Interviewer: The site is a largely helical patch of S-adenosylmethionine decarboxylase proenzyme from Clostridia, where glutamates lie among amides and hydrophobic side chains. How does a nanobody cover the greasy parts while satisfying the charges?

The target sequence: MSNSLGRHVLAEIYGCSFEILNNREEVEAIMVNAALEAGAEVREVVFHKFSPQGVSGVVVISESHLAIHTWPELGYAAVDVFTCGDQVNPWDACNYLTEQFKAGHMTATEMKRGLVEDPKEAVNL

The starting nanobody: QLQLVESGGGLVQAGGSMRLSCAASRNIRIYTVGWHRQAPGKQRELVAKILYRRIKYADSVKGRFTISRDNTKNTVYLQMNSLKVEDTAVYYCAATDYSGKETYWGQGTQVTVSS

Backbone model:
């Protein structure tokens, strides 16, 4: 049995639409929907539009979070999808993002997070 | 404002098939879209909804109805097979924004299933 607390996908999304990546409302909608597609429950949403371009934001979910920063001028977005629990699939979020950003391709790495044992010192904090 | 227009309804024999279409006035790719229905004297009920690959069907239509969408045409479809008299209702297209707080409705299309 794995002793990790969660799954963390770090995604590089390339060839995205400039217009989508530079639109705060659209990026926010796509990120929230990505969380929903993964099976997550959304708690809080915070997004910011930079001048002259770029959007950054976080979707807080019951099981952790999704985050993004866009470089519309490069057609590129950096995304992290951190999920906990067996009913939430971070790759469903990534597939949704790739489609909705009109991306050419994506590369990603999944890390297991919260690799914790039950050490004696953990209970003395 | 997003406008939704249903088509494809009408009269059909029990056991038959029918396909409903819903045309949107603008891009719907970031909406959860779906179909509801209201039979005479009953409350409007969800029939099916779809975001991307996550789909939900009402238990009464599972295995008989299929929802799909074509974002390039801004259109949502409901394929209805093995129709029953109890499927008779006005069918409404719906689109819900990502917050879940705002839902846009079509005017509805009548589906009548005769025995």
């Amino acid at each position: 049995m794995s002793n990790s607390l969660g799954r963390h996908v770090l995604a590089e999304i390339y060839g995205c639409s400039f217009e989508i990546l530079n639109n705060r409302e659209e990026v926010e909608a796509i990120m929230v929907n990505a969380a929903l597609e993964a099976g997550a429950e959304v708690r809080e949403v915070v997004f910011h539009k930079f001048s002259p371009q770029g959007v950054s934001g976080v979707v807080v979910i019951s099981e952790s979070h999704l985050a993004i920063h866009t470089w519309p001028e490069l057609g590129y977005a950096a995304v992290d999808v951190f999920t906990c629990g067996d009913q939430v699939n971070p790759w469903d979020a990534c597939n949704y993002l790739t489609e909705q950003f009109k991306a050419g391709h994506m590369t990603a790495t999944e890390m297991k997070r919260g690799l914790v044992e039950d050490p004696k010192e953990a209970v003395n904090l | 404002q997003l406008q939704l227009v249903e088509s494809g309804g009408g009269l059909v024999q029990a056991g038959g098939s029918m396909r409903l279409s819903c045309a949107a006035s603008r891009n719907i790719r970031i909406y959860t879209v779906g179909w509801h229905r209201q039979a005479p004297g009953k409350q409007r009920e969800l029939v099916a909804k779809i975001l991307y690959r996550r789909i939900k069907y009402a238990d009464s239509v599972k295995g008989r109805f299929t929802i799909s969408r074509d974002n390039t045409k801004n259109t949502v479809y409901l394929q209805m097979n093995s129709l029953k008299v109890e499927d008779t209702a006005v069918y409404y297209c719906a689109a819900t924004d990502y917050s879940g707080k705002e839902t846009y409705w079509g005017q509805g299309t009548q589906v009548t299933v005769s025995s």

Designer: Every structure and binding effect here is inferred by computation, not observed. Numbering runs sequentially along each chain, following no antibody scheme. Swaps are always in the binder, and each candidate is compared with the reference, the best design so far.

Interviewer: Take I30K with Y52P. Binder I30, in CDR1, touches target A29, I30 and N33; Y52, in CDR2, lies against target E37, Y96 and E99. Is this candidate expected to bind worse?

Designer: Yes, far worse, with no reliable placement on the target. A buried charge or a proline-constrained loop could be responsible.

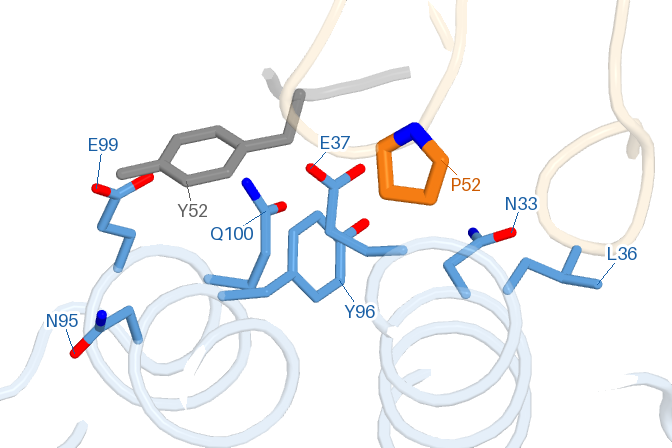
Y52P near target E37, Y96 and E99, with the old side chain gray, the new orange and target residues blue. In every panel, a dashed line is a polar contact in that particular model; the text goes by what most predictions agree on, which may be fewer bonds.

Interviewer: R53, in CDR2, hydrogen-bonds to target E37 through its backbone. R53G would impair recognition. True?

Designer: True, severely, in the prediction. No dependable complex emerges. Glycine retains the bonding atoms but may make the loop too flexible.

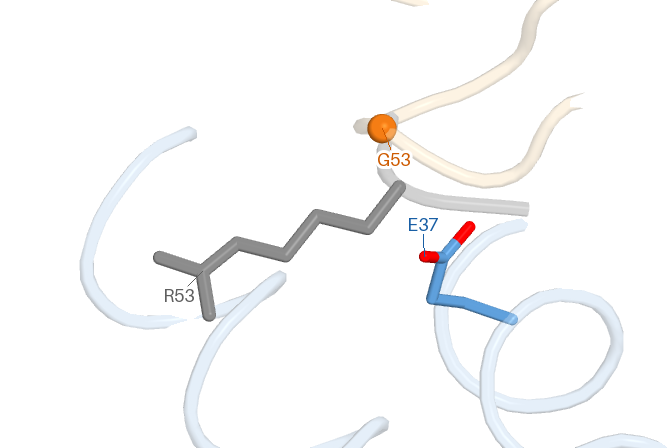
R53G overlaid on the reference pose, beside target E37.

Interviewer: Y31F and K56E change CDR1 and CDR2 residues with no steady target contact. Beneficial, detrimental or neutral?

Designer: Beneficial, as modelled, and both enter the reference. Neither new residue makes steady contact, but target E37 gains packing from binder L51 and a hydrogen bond from binder Y52's backbone. The effect looks indirect, and neither swap can be credited alone.

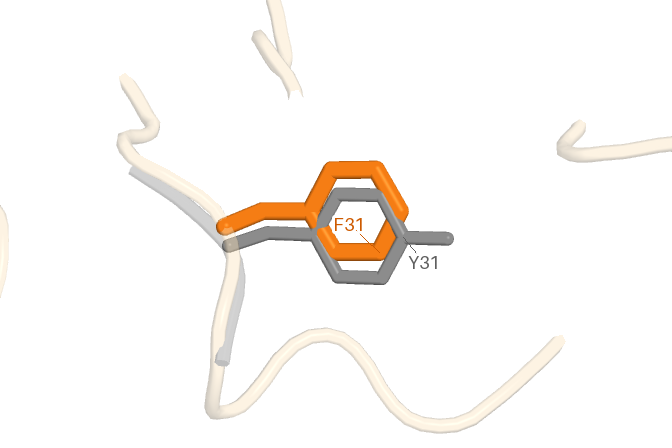
Y31F, with no target residue close enough to draw.

Interviewer: L51H comes with R53N. In CDR2, L51 rests against target N33, E37 and Y96, while R53's backbone bonds to target E37. Is predicted binding worse?

Designer: Yes, much worse, with no convincing pose. Histidine may fit poorly where leucine packed, though asparagine could also contribute.

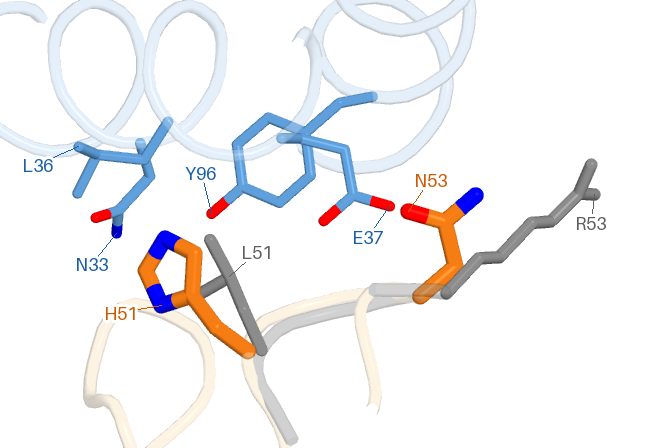
L51H and R53N overlaid on the reference pose, near target N33, E37 and Y96.

Interviewer: Binder I30 now makes only a backbone hydrogen bond to target N33. I30L would impair recognition. True?

Designer: Not true; predicted recognition improves greatly, and this becomes the reference. Leucine keeps that bond and nestles against target I30 and Q100. Branching one carbon farther out probably fits this surface better.

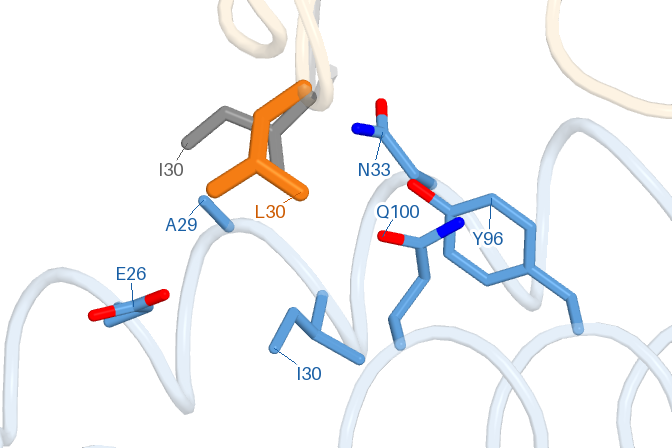
I30L near target I30, N33 and Q100.

Interviewer: Consider R53S with Y98F. R53 has its backbone bond to target E37; Y98, in CDR3, hydrogen-bonds to target E28 and covers target E28, A29 and V32. Beneficial, detrimental or neutral?

Designer: Strongly detrimental in the model, leaving no trustworthy pose. Losing tyrosine's hydroxyl may matter, as may losing arginine near an acidic surface.

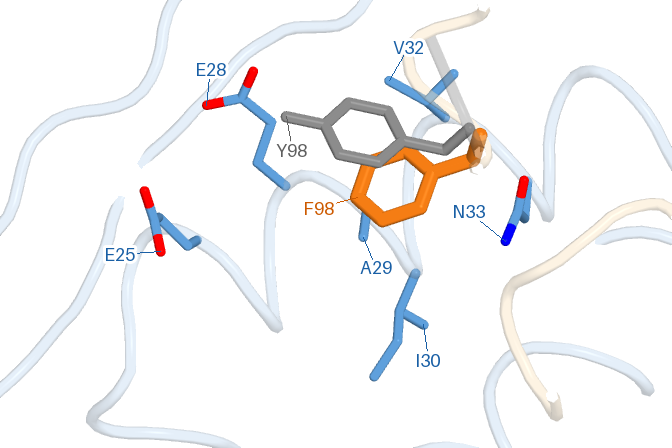
Y98F overlaid on the reference pose, near target E28, A29 and V32.

Interviewer: Y98T alone replaces that ring over target E28, A29 and V32. Will it bind worse?

Designer: Yes, far worse by prediction, and its placement is uncertain. Threonine is probably too short to cover the patch or deliver its hydroxyl to the glutamate.

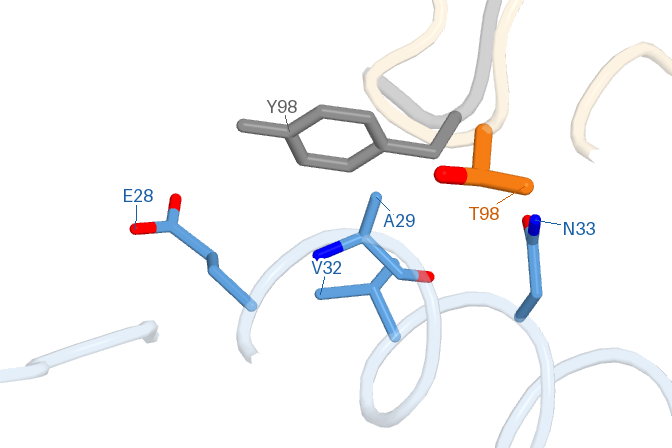
Y98T overlaid on the reference pose, near target E28, A29 and V32.

Interviewer: Y98H puts a different ring at those same contacts. It would impair recognition. True?

Designer: True, predicted recognition falls sharply. Histidine touches the same residues but lacks the hydrogen bond to target E28, suggesting packing alone is insufficient. Binder R29 also loses its bond to target Q100's backbone, and binder L51 leaves target Y96.

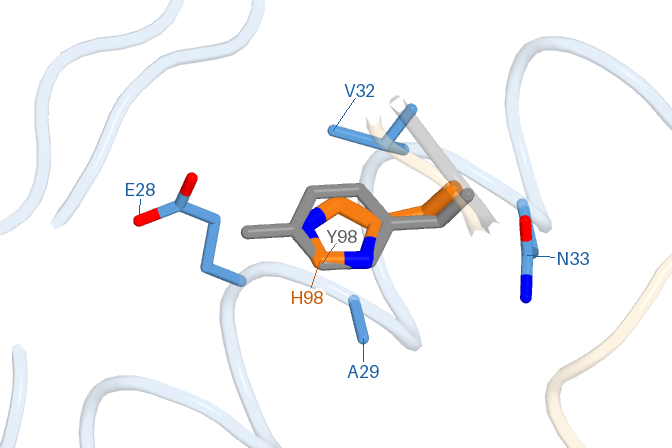
Y98H near target E28, A29 and V32.

Interviewer: Now L51R with R54N. L51 touches target N33, L36, E37 and Y96. R54, in CDR2, bonds to the backbone of target L36 and E37 and leans on the latter. Beneficial, detrimental or neutral?

Designer: Predicted to be heavily detrimental, despite new polar contacts. R51 forms a salt bridge and N54 a hydrogen bond with target E37, while binder Y52 and R53 bond to target E99. These may not repay the loss of most of leucine's packing, R54's backbone grip and Y52's backbone bond.

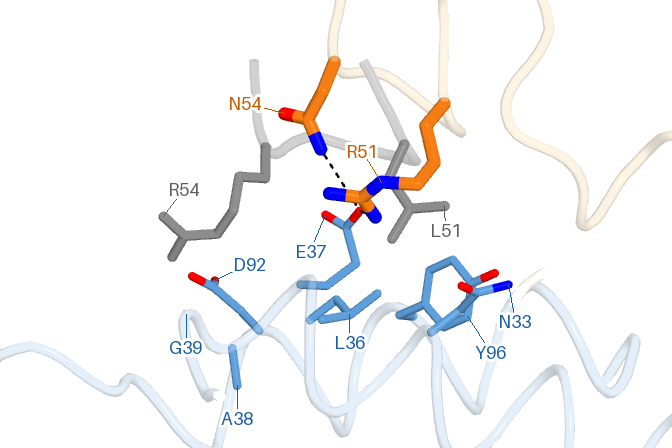
L51R and R54N near target N33, L36, E37 and Y96.

Interviewer: What about R29Q with L30Y? R29, in CDR1, forms a salt bridge with target E26 and bonds to target Q100's side chain and backbone. L30 touches target I30, N33 and Q100. Is binding expected to suffer?

Designer: Yes, greatly. Q29 keeps a bond to target Q100, and Y30 gains one to target E26, but the salt bridge disappears and binder L51 leaves target Y96. A neutral hydrogen bond may be a poor substitute for the charge pair.

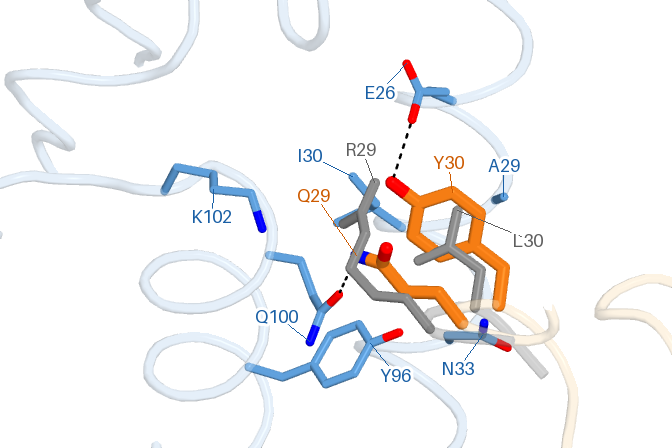
R29Q and L30Y near target E26, I30 and Q100.

Interviewer: R29N with L51Y changes the arginine spanning target E26 and Q100, and the leucine against target N33, L36, E37 and Y96. Recognition would be impaired. True?

Designer: True, badly, according to the prediction, which finds no reliable arrangement. Asparagine lacks arginine's reach and charge, and tyrosine may crowd leucine's space.

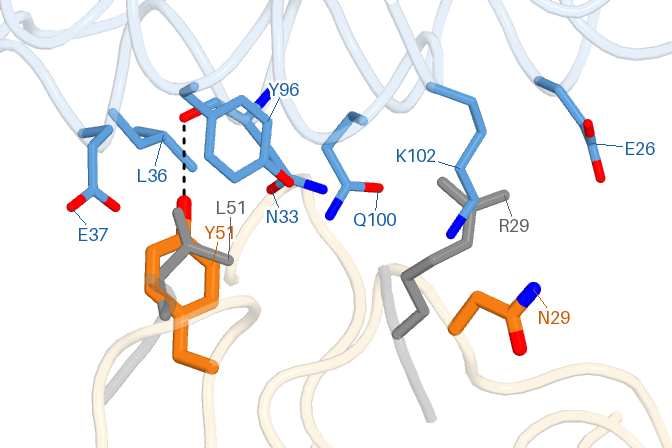
R29N and L51Y near target E26, N33, E37 and Q100.

Interviewer: Take Y52A with S99T. Y52 lies against target E37, Y96 and E99, its backbone bonded to the first; binder S99, in CDR3, has no steady contact. Beneficial, detrimental or neutral?

Designer: Beneficial by prediction, so both join the reference. A52 keeps the backbone bond and touches target Y96, while T99 still lacks steady contact. Binder R53 gains a salt bridge with target E99, although binder L30 and L51 lose target Q100 and Y96, respectively. Removing the ring may make room for that bridge, but neither swap is isolated.

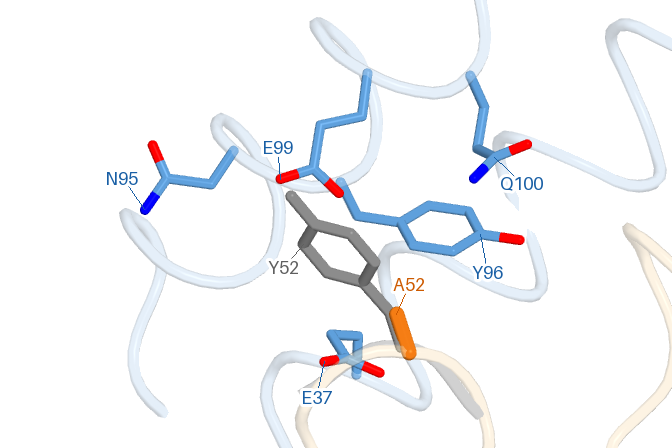
Y52A near target E37, Y96 and E99.

Interviewer: R53K comes with R54H. R53 pairs with target E99, and R54 now grips the backbone of target L36, E37 and A38. Will this bind worse?

Designer: Yes, worse as computed. Both new residues keep their own backbone bonds to target E37, but the salt bridge and the grip vanish. Arginine's long reach and multiple hydrogen-bond donors probably matter beyond charge alone.

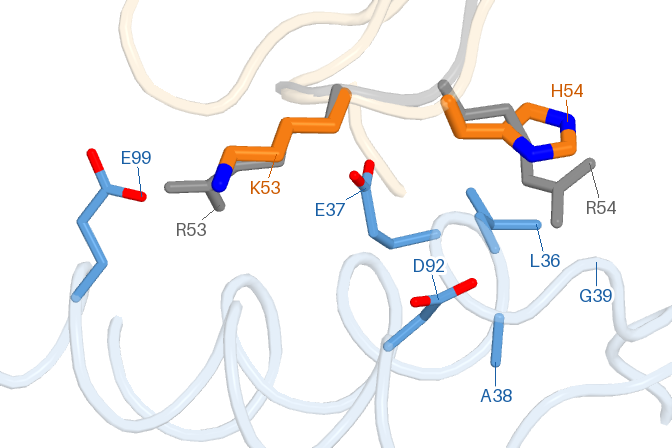
R53K and R54H near target L36, E37, A38 and E99.

Interviewer: L51N with R53K changes the leucine against target N33 and E37, and the arginine paired with target E99. That would impair recognition. True?

Designer: True, the predicted loss is large, with no credible pose. Asparagine may forfeit nonpolar packing, and lysine may again miss the bridge.

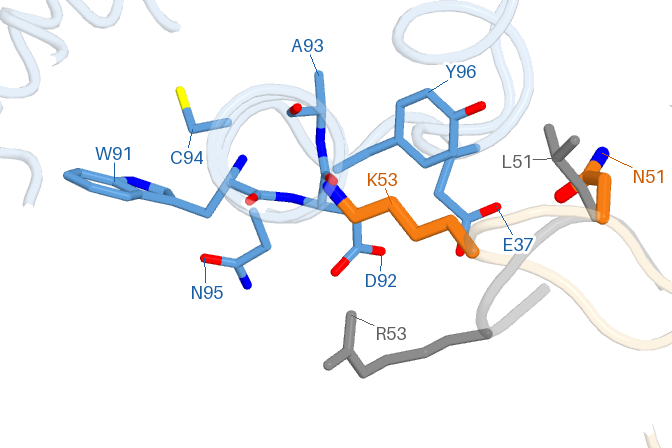
L51N and R53K overlaid on the reference pose, near target E37, D92 and Y96.

Interviewer: Consider L30A with L51P. L30 contacts target I30 and N33, and L51 target N33 and E37. Beneficial, detrimental or neutral?

Designer: Very detrimental in the prediction, which cannot place the binder securely. Both swaps shrink hydrophobic side chains, and proline may also distort CDR2.

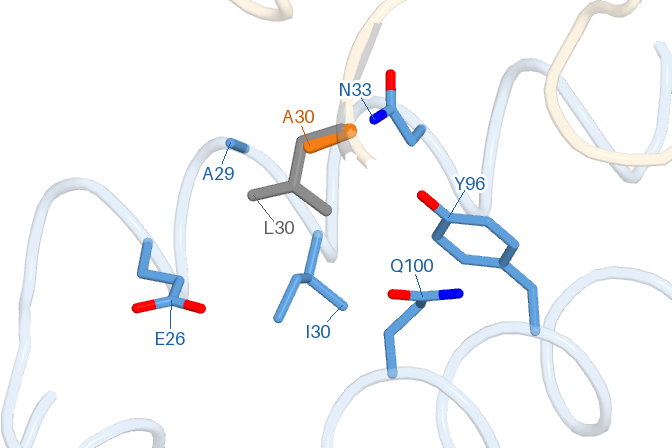
L30A overlaid on the reference pose, near target I30 and N33.

Interviewer: L51Y with Y98I replaces the leucine on target N33 and E37, and the tyrosine on target E28, A29 and V32. Is modelled binding worse?

Designer: Yes, far worse, without a dependable pose. Isoleucine cannot supply tyrosine's side-chain hydrogen bond, and a ring at binder position 51 may be too bulky.

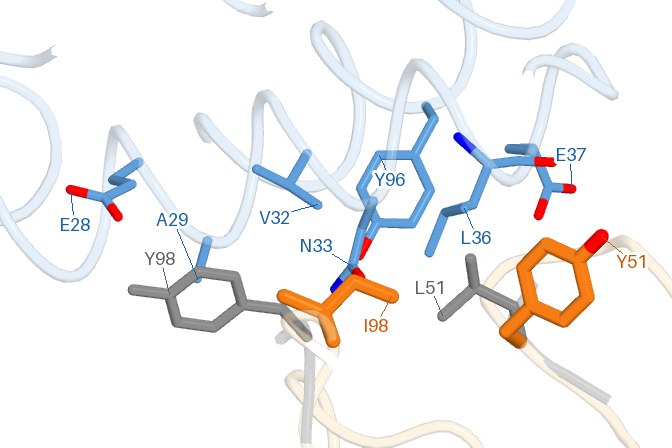
L51Y and Y98I overlaid on the reference pose, near target E28, V32, N33 and E37.

Interviewer: R29H with L30T alters R29, which holds target E26 and Q100, and L30, which rests on target I30. Recognition would suffer. True?

Designer: True, it drops steeply in the model, and no clear binding arrangement remains. Histidine probably cannot sustain the salt bridge, while threonine offers less nonpolar surface.

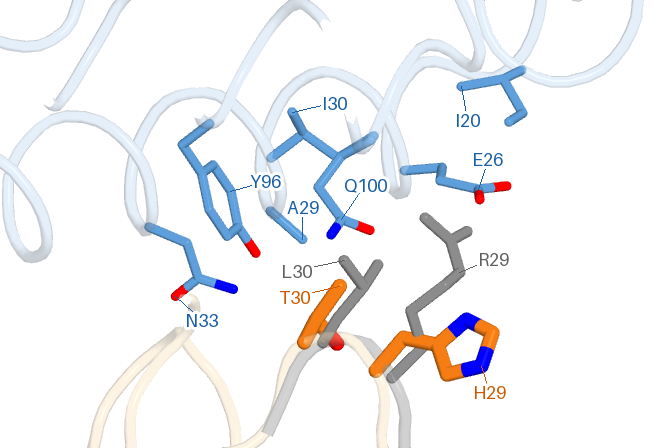
R29H and L30T overlaid on the reference pose, near target E26, I30 and Q100.

Interviewer: L30I with Y98R changes the leucine against target I30 and the tyrosine bonded to target E28. Beneficial, detrimental or neutral?

Designer: Detrimental by a wide predicted margin, with no reliable complex. This undoes the earlier leucine gain, and arginine, despite the nearby glutamate, may not replace the ring's packing.

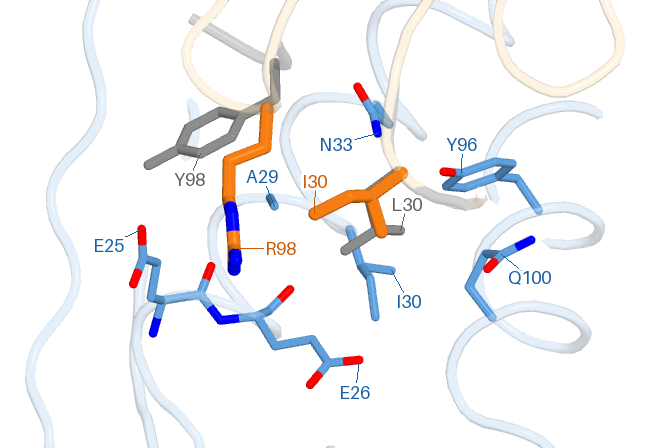
L30I and Y98R overlaid on the reference pose, near target A29, I30 and N33.

Interviewer: Which design comes out best?

Designer: The one carrying I30L, Y31F, Y52A, K56E and S99T. It is predicted to bind far better than the start, with a confidently modelled interface.

Its sequence: QLQLVESGGGLVQAGGSMRLSCAASRNIRLFTVGWHRQAPGKQRELVAKILARRIEYADSVKGRFTISRDNTKNTVYLQMNSLKVEDTAVYYCAATDYTGKETYWGQGTQVTVSS

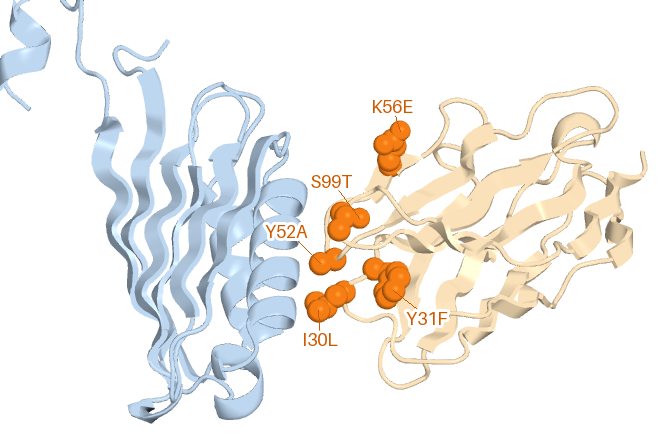
The final complex, target pale blue and binder pale orange, with side chains that differ from the start as orange spheres.

Interviewer: What does this target want from a binder?

Designer: The predictions favor compact hydrophobic packing accompanied by long polar side chains. Binder L30 fits against target I30, and binder L51 against target N33 and E37. Binder R29 and R53 pair with target E26 and E99, respectively, while binder R54 grips the backbone of target L36 through A38. The backbone of binder positions 52 to 54 holds target E37, and alanine suffices at 52. Binder Y98 supplies both a ring and a hydrogen bond to target E28.

Single swaps support L30, R53 and Y98 most directly; the other preferences rest on paired changes. The predictions argue against replacing those arginines or Y98, putting polar or bulky residues at binder position 51, and introducing glycine or proline into CDR2's contacting stretch.